# Shaping a nanobody against a KGK family protein

The target is a KGK family protein from an unclassified Synechocystis, and the sequence used here may be just one domain of it. The site is largely helical, with neighbouring loops, and mixes hydrophobic side chains with polar and charged ones.

Target sequence: MDKRQLLNPEDVVSVTDSDKICINHKTFTVQELLGAFFTKWFNSDIGKRWLFEGTECQYLAPGKLWKKGKIKISLEFIPDEAESPLDEIRREMAEN

Starting nanobody (VHH): QVQLAESGGGLVQPGGSLRLSCSASGGTSGLFNMGWYRQAPGKQRELVASIAVFDPSITNYADSVKGRFTISRDNVEKRVYLEMNNLKPEDTAVYYCNAVDMYGDYWGQGTQVTVSS

This is the structural model for those sequences.
Amino acid sequence: MDKRQLLNPEDVVSVTDSDKICINHKTFTVQELLGAFFTKWFNSDIGKRWLFEGTECQYLAPGKLWKKGKIKISLEFIPDEAESPLDEIRREMAEN
Amino acid sequence: QVQLAESGGGLVQPGGSLRLSCSASGGTSGLFNMGWYRQAPGKQRELVASIAVFDPSITNYADSVKGRFTISRDNVEKRVYLEMNNLKPEDTAVYYCNAVDMYGDYWGQGTQVTVSS
């Protein structure tokens, strides 16, 4: 079970007022926030590749061979504590 | 796709002013950045100014134009403007409107600005 997920451009995020960054409002889509980052800090062809298109790279995990691909910056949602397999078993037992 | 149309270029004397306009049409709902680039003969195209579509207080300017140029956005229409004041001969270039979304970027055909006596 994947407890963390990369967000899609149209997904909506809301933060507290004290945690606003770059955009002066607390509710936004992913593309709105990344677009503001782009305009403010990454307004270049390199920045567009890193934020949106991906930039060409080679990737090497220890003990593996180099792989070609692309890398980019993305937003990751980290849910509150995920249900464990044990919690799922307990829930199924309660339903019976 | 997004289509961009520029207007407002022309010939002006040093110290003069011009206002460029760019309108966007087509599938514009996903645009998050619009701006102006320029290219003089024999030089690479360079950013002049840009603005975040969703927060027009967020702007970016080339150092060479800060204090002289102002980018702005029409709240009602999909238009951006570049107010160019105190123009210098080194501002002579073709100016291109640019817009960016998650799928790519889009360019206008360019409008010539010539600063000469």
């Amino acid at each position: 079970m994947d407890k963390r997920q990369l967000l899609n451009p149209e997904d909506v995020v809301s933060v507290t007022d004290s945690d606003k960054i770059c955009i002066n409002h607390k509710t936004f889509t992913v593309q709105e926030l990344l677009g503001a980052f782009f305009t403010k800090w990454f307004n270049s062809d390199i920045g567009k590749r890193w934020l949106f298109e991906g930039t060409e790279c080679q990737y090497l995990a220890p003990g593996k061979l180099w792989k070609k691909g692309k890398i980019k910056i993305s937003l990751e949602f980290i849910p509150d504590e995920a249900e464990s397999p044990l919690d799922e078993i307990r829930r199924e037992m309660a339903e019976n | 796709q997004v289509q961009l149309a520029e207007s407002g270029g022309g010939l002006v004397q040093p110290g003069g002013s011009l206002r460029l306009s760019c309108s966007a049409s087509g599938g514009t709902s996903g645009l998050f950045n619009m701006g102006w680039y320029r290219q003089a003969p024999g030089k690479q195209r360079e950013l002049v100014a840009s603005i975040a579509v969703f927060d027009p207080s967020i702007t970016n300017y080339a150092d060479s134009v800060k204090g002289r140029f102002t980018i702005s956005r029409d709240n009602v229409e999909k238009r951006v403007y570049l107010e160019m004041n105190n123009l210098k001969p080194e501002d002579t270039a073709v100016y291109y409107c640019n817009a960016v979304d998650m799928y790519g970027d889009y360019w206008g055909q360019g409008t010539q600005v010539t600063v000469s006596s």

Nothing here is measured: the structures are predictions, and every statement about binding is inferred from them. Each candidate is made from the best design so far, called the parent. Numbering runs sequentially along each chain, not by an antibody scheme, and residues belong to the nanobody unless marked as the target's.

## The CDR loops and the target's helical face

Would you keep Asn33→Leu in CDR1 with Met102→Leu in CDR3? Asn33 touches target Phe38 and hydrogen-bonds to target Thr39, while Met102 rests against target Pro9 and Phe52.

Drop the pair; predicted binding suffers badly. The nanobody has no reliable placement on the target. Leucine cannot make asparagine's hydrogen bond, which may matter, but either mutation could be responsible.

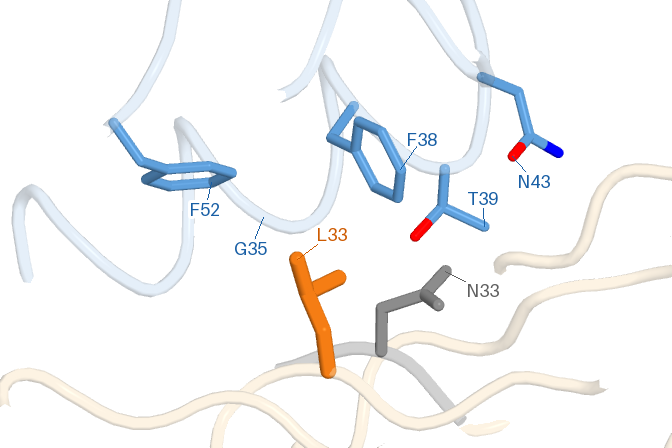
Asn33→Leu, with the old side chain gray, the new one orange, and target residues including Phe38, Thr39 and Asn43 blue. Throughout, dashed lines are the polar contacts of just the one model drawn; the text counts only contacts that most of the models share.

Is binding better after Phe32→Tyr in CDR1 and Asp55→Leu in CDR2? Phe32 lies against target Gly35, Phe38 and Phe52, and Asp55 hydrogen-bonds to the backbone of target Asn24.

No, it is predicted to be worse. Tyr32 trades target Phe38 for target Gln31 and Leu34. Leu55 meets target Ile23, His25 and Glu32 but cannot form the backbone bond, and Met102 leaves target Phe52. These losses may outweigh the new packing.

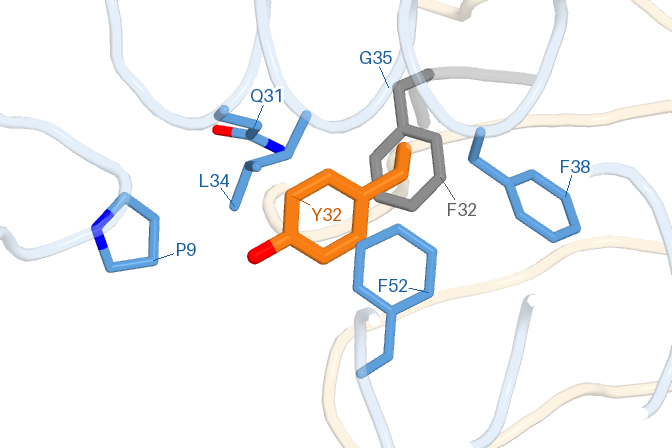
Phe32→Tyr beside target Gln31, Leu34, Gly35, Phe38 and Phe52.

Should Ser50→Gly with Asp55→Gln, both in CDR2, be considered a downgrade? Ser50 hydrogen-bonds to target Asn43, and Asp55 to the backbone of target Asn24.

No, it is a predicted upgrade and becomes the parent. Gln55 keeps the backbone bond and adds packing with target Ile23 and Asn24, while Gly50 only grazes the target. In the framework, Tyr37 loses its bond to target Asn43, but Asn60 reaches that residue and bonds to the backbone of target Lys40, and Arg45 forms a salt bridge with target Asp45. Glycine may let the surfaces settle closer, though the mutations' effects cannot be separated.

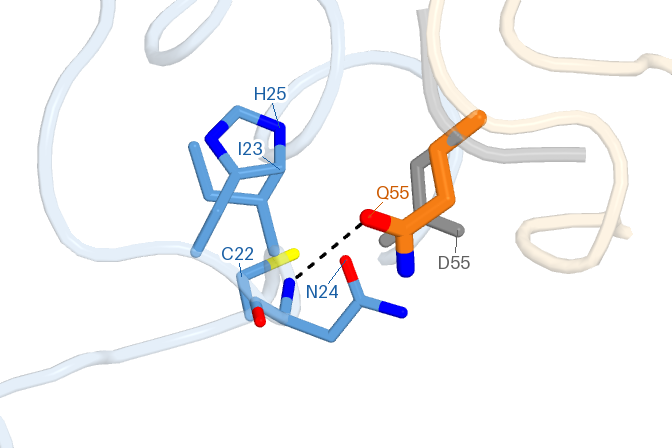
Asp55→Gln beside target Cys22, Ile23, Asn24 and His25.

Would you keep or drop Asn33→Glu with Tyr103→Ile? Asn33 touches target Phe38 and now hydrogen-bonds to target Thr39 and Asn43, whereas Tyr103 in CDR3 has no lasting contact.

Drop it; modelled binding falls sharply, and no dependable complex emerges. A longer, charged side chain may fit poorly among Asn33's neutral partners, although Tyr103 could also be supporting its own loop.

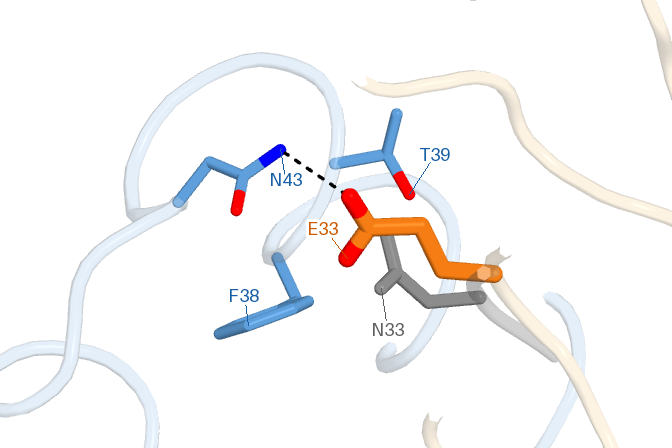
Asn33→Glu near target Phe38, Thr39 and Asn43.

Does binding improve after Phe32→Leu and Ile58→Leu? In this parent Phe32 contacts target Gly35 and Phe52, and Ile58 in CDR2 contacts target Cys22, Ile23, Thr39 and Lys40.

Yes, the prediction is better, and both mutations carry forward. Leu32 adds target Gln31, while Leu58 exchanges target Cys22 and Ile23 for target Ala36. Phe54 gains target Ile23 and Ala36, and Val100 gains target Phe38. Together, the leucines seem to let their hydrophobic neighbours fit the surface better.

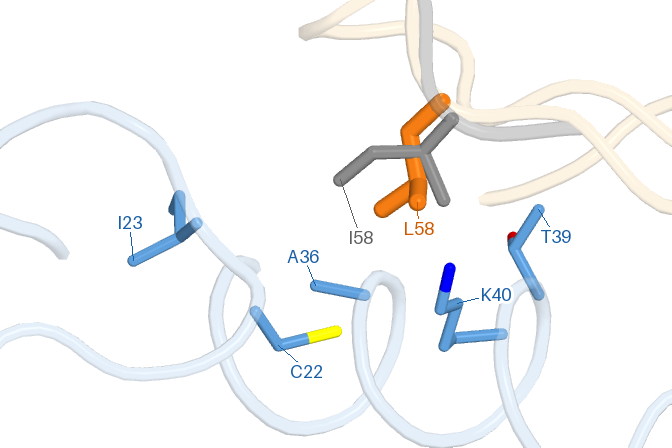
Ile58→Leu among target Cys22, Ile23, Ala36, Thr39 and Lys40.

Is Phe54→Tyr a step down from the parent? This CDR2 ring sits against target Ile23, Glu32, Gly35 and Ala36.

Yes, it is a computed downgrade. Of those partners Tyr54 retains only target Glu32, and Asn33 loses its bond to target Asn43. The added hydroxyl probably has no comfortable place in this mostly nonpolar patch.

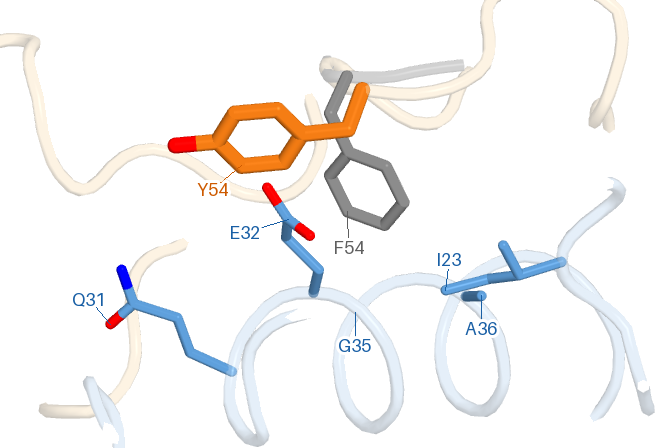
Phe54→Tyr beside target Ile23, Glu32, Gly35 and Ala36.

## CDR3 near target Lys48 and Phe52

Would you keep Asp101→Tyr, at a CDR3 position that only brushes target Phe52?

Keep it; predicted binding improves, making this the parent. Tyr101 also just brushes target Phe52, and Val100 loses contact with target Lys48, so the contacts do not explain the gain. Removing a negative charge or altering the loop's shape might contribute.

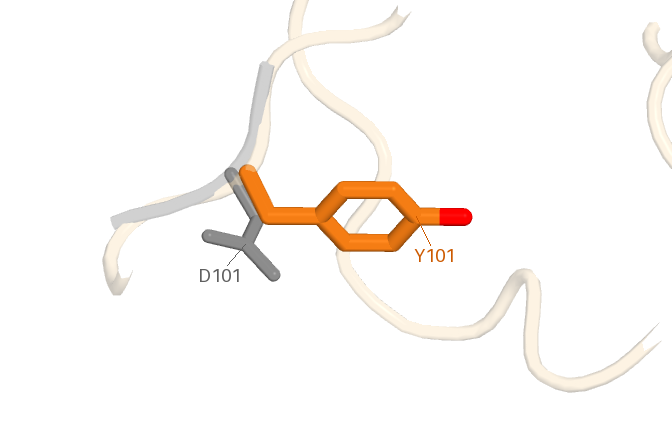
Asp101→Tyr, with no target residue near enough to be drawn.

Is binding better after Asp105→Tyr, or not? Asp105 lies against target Lys48 and forms a salt bridge with it, but is also near the like charges of target Asp45 and Glu53.

It is expected to be worse. Tyr105 bonds to the backbone of target Lys48 and touches target Lys48, Phe52 and Glu53. That broader contact apparently does not repay the loss of a compact polar partner for the lysine.

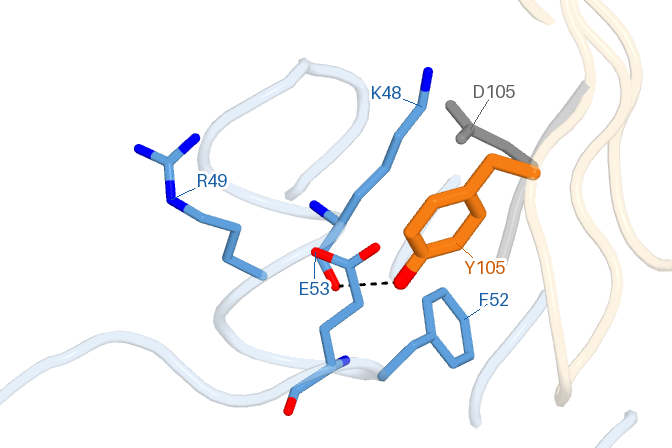
Asp105→Tyr beside target Lys48, Arg49, Phe52 and Glu53.

## Around target Thr39

Does Ala52→Gly in CDR2 with Gly104→Asn in CDR3 count as a downgrade? Ala52 rests on target Thr39, and Gly104 scarcely reaches target Glu53.

Yes, a large one in the prediction, which leaves the binding position uncertain. The first mutation removes a contacting methyl group, and the second may restrict a turn that needs glycine's flexibility.

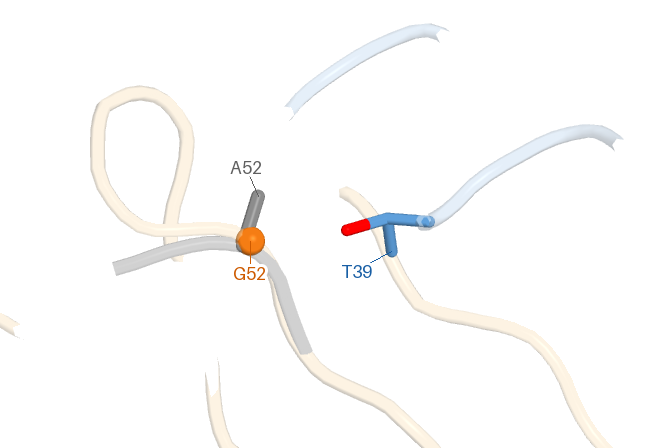
Ala52→Gly near target Thr39, with the candidate laid onto the parent's pose.

Would you keep Ala52→Gly paired instead with Tyr101→Asp? Ala52 contacts target Thr39, while Tyr101 skims target Phe52.

Drop it; computed binding suffers. Asp101 still skims target Phe52, but Gly52 hardly meets target Thr39, Gln55 lets go of target Asn24, and Leu58 loses target Lys40. New hydrogen bonds from Gln55 to target His25 and from Tyr37 to target Lys48 seem not to compensate. Because Asp101 undoes an earlier gain, glycine cannot be assigned the blame alone.

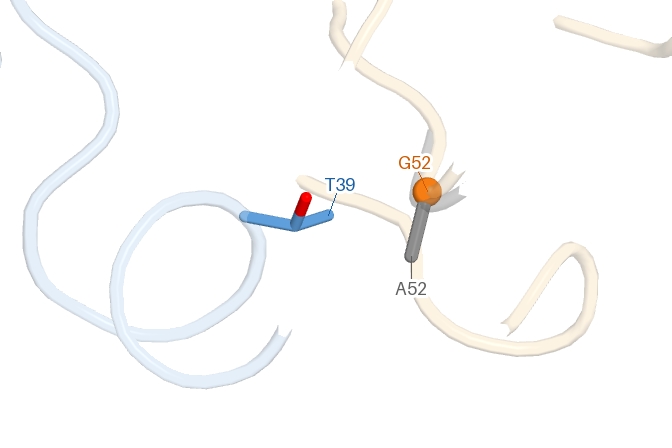
Ala52→Gly beside target Thr39.

Is binding any better with Leu32→Lys and Ile51→Gly? Leu32 touches target Gln31, Gly35 and Phe52, and Ile51 in CDR2 has only marginal contact with target Thr39.

No, it is predicted to be far worse, with no trustworthy bound arrangement. Lysine would bring a charge to a largely nonpolar contact, and losing isoleucine may loosen the nanobody's own fold. Either could account for the result.

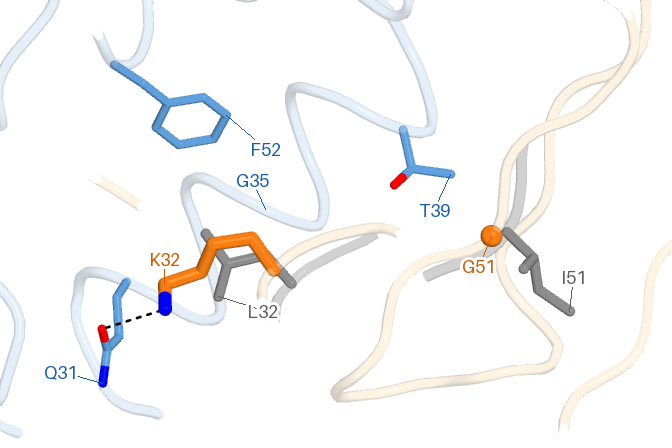
Leu32→Lys and Ile51→Gly with target Gln31, Gly35, Thr39 and Phe52.

Should Asn33→Tyr with Leu58→Phe be rated below the parent? Asn33 touches target Phe38 and bonds to target Thr39 and Asn43, while Leu58 meets target Ala36, Thr39 and Lys40.

Yes, its modelled binding is far poorer, and it finds no convincing position on the target. Both mutations put larger rings near target Thr39, so crowding is a plausible cause.

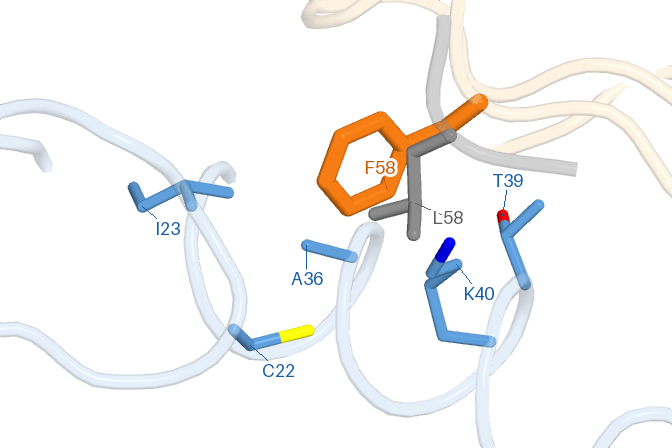
Leu58→Phe with target Cys22, Ile23, Ala36, Thr39 and Lys40.

## The CDR3 side of the interface

Would you keep or drop Met102→Ile? The methionine lies against target Pro9, Gln31, Leu34 and Phe52.

Either way; predicted binding hardly shifts, and the parent stays. Ile102 loses target Leu34 but holds the other contacts, suggesting that this patch accepts more than one hydrophobic shape.

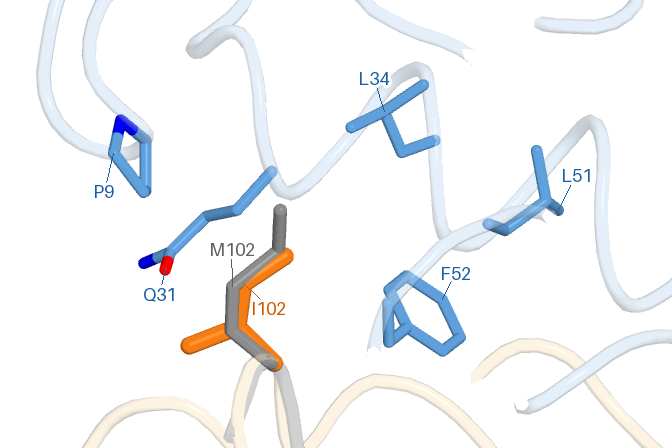
Met102→Ile among target Pro9, Gln31, Leu34, Leu51 and Phe52.

Is binding better after Tyr101→His and Asp105→Asn? Tyr101 grazes target Phe52, and Asp105 makes the salt bridge to target Lys48.

Not better; the prediction is about the same, so the parent remains. His101 has no consistent contact, Asn105 touches and hydrogen-bonds to target Lys48, and Val100 regains that lysine. A neutral amide may offset the lost salt bridge by easing repulsion from target Asp45 and Glu53, though the two mutations could also be cancelling out.

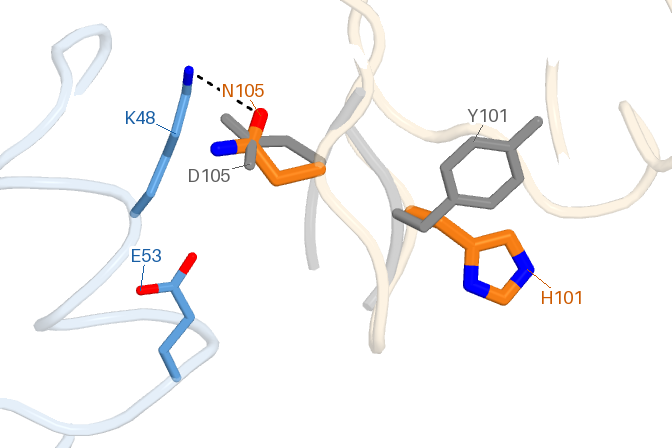
Asp105→Asn and Tyr101→His with target Lys48 and Glu53.

## The CDR2 and CDR1 surface

Would Gly50→Asn be a downgrade? Gly50 makes only glancing contact with target Thr39 and Asn43.

Yes, a large predicted downgrade. Asn50 gains a hydrogen bond to target Asn43, but Asn33 and framework Leu47 lose their hold on that residue, and Asn60 loses its bond to the backbone of target Lys40. Like the original serine, asparagine makes a bond of its own yet may obstruct its neighbours.

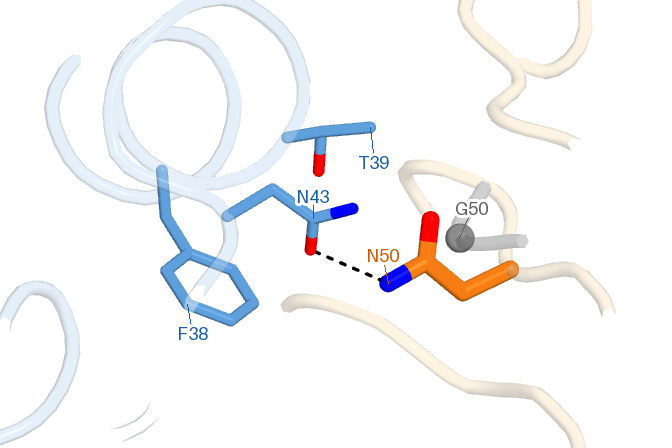
Gly50→Asn near target Phe38, Thr39 and Asn43.

Would you keep Leu58→Phe on its own? Leu58 sits against target Ala36, Thr39 and Lys40.

Drop it; expected binding suffers greatly. Phe58 contacts target Cys22 and Ala36, leaving target Thr39 and Lys40, and Gln55 loses both its packing and its bond with target Asn24. The ring is probably too bulky here. This mutation could therefore explain the earlier result with Asn33→Tyr by itself.

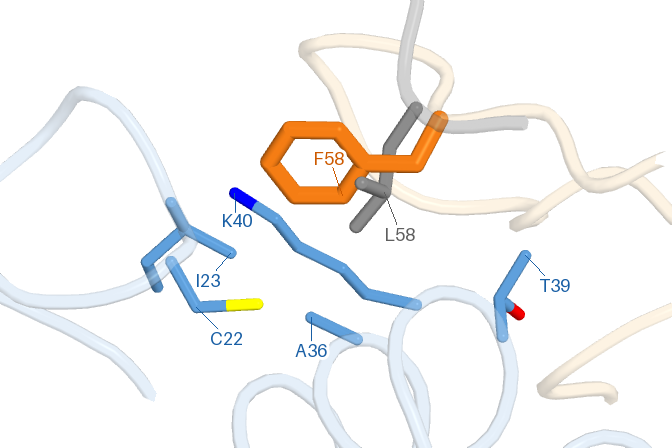
Leu58→Phe beside target Cys22, Ala36, Thr39 and Lys40.

Does binding improve with Leu32→Phe and Phe54→Tyr together? Leu32 meets target Gln31, Gly35 and Phe52, and Phe54 meets target Ile23, Glu32, Gly35 and Ala36.

No, it is computed to be worse. Phe32 trades target Gln31 for target Phe38, Tyr54 again keeps only target Glu32, and Val100 loses target Phe52. Tyr54 is unfavorable alone, so the part played by Phe32 is unclear.

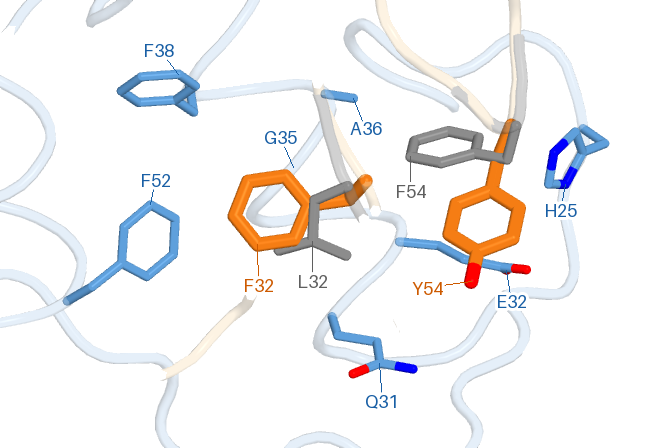
Leu32→Phe and Phe54→Tyr with target Gln31, Glu32, Gly35, Phe38 and Phe52.

## The whole interface

The best design is the parent formed by Asp101→Tyr, which also carries Phe32→Leu, Ser50→Gly, Asp55→Gln and Ile58→Leu. Its predicted binding is far better than the starting nanobody's, although confidence in the modelled interface is only moderate.

Final sequence: QVQLAESGGGLVQPGGSLRLSCSASGGTSGLLNMGWYRQAPGKQRELVAGIAVFQPSLTNYADSVKGRFTISRDNVEKRVYLEMNNLKPEDTAVYYCNAVYMYGDYWGQGTQVTVSS

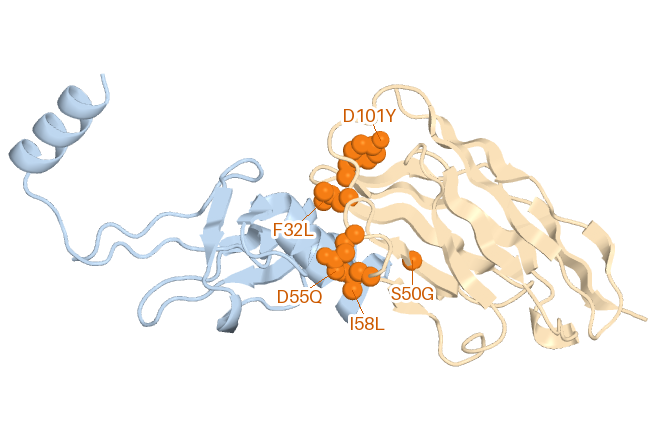
The final complex, with the target pale blue, the nanobody pale orange, and side chains that differ from the start as orange spheres.

What does this target want from a binder?

The predictions favor well-fitted hydrophobic side chains along its helical face: Leu32, Phe54 and Leu58 around target Gly35, Ala36 and Thr39, with Val100 and methionine or isoleucine at 102 against target Phe52. They favor small residues near target Thr39 and Asn43, namely Gly50 and Ala52.

Polar contacts complete the modelled interface. Asn33 bonds to target Thr39 and Asn43, Gln55 and Asn60 bond to the target's backbone, and Arg45 pairs with target Asp45. Target Lys48 appears to suit a compact polar partner at 105, either aspartate or perhaps asparagine. Tyrosine is favored over aspartate at 101, for reasons the contacts do not reveal.

The predictions argue most directly against asparagine at 50, phenylalanine at 58, and tyrosine at 54 or 105. Replacing Asn33, putting lysine at 32, or putting glycine at 51 or 52 also looks risky, though that evidence comes only from paired mutations. On this surface, a new hydrogen bond or a larger ring tends to be disfavored when it displaces the contacts already in place.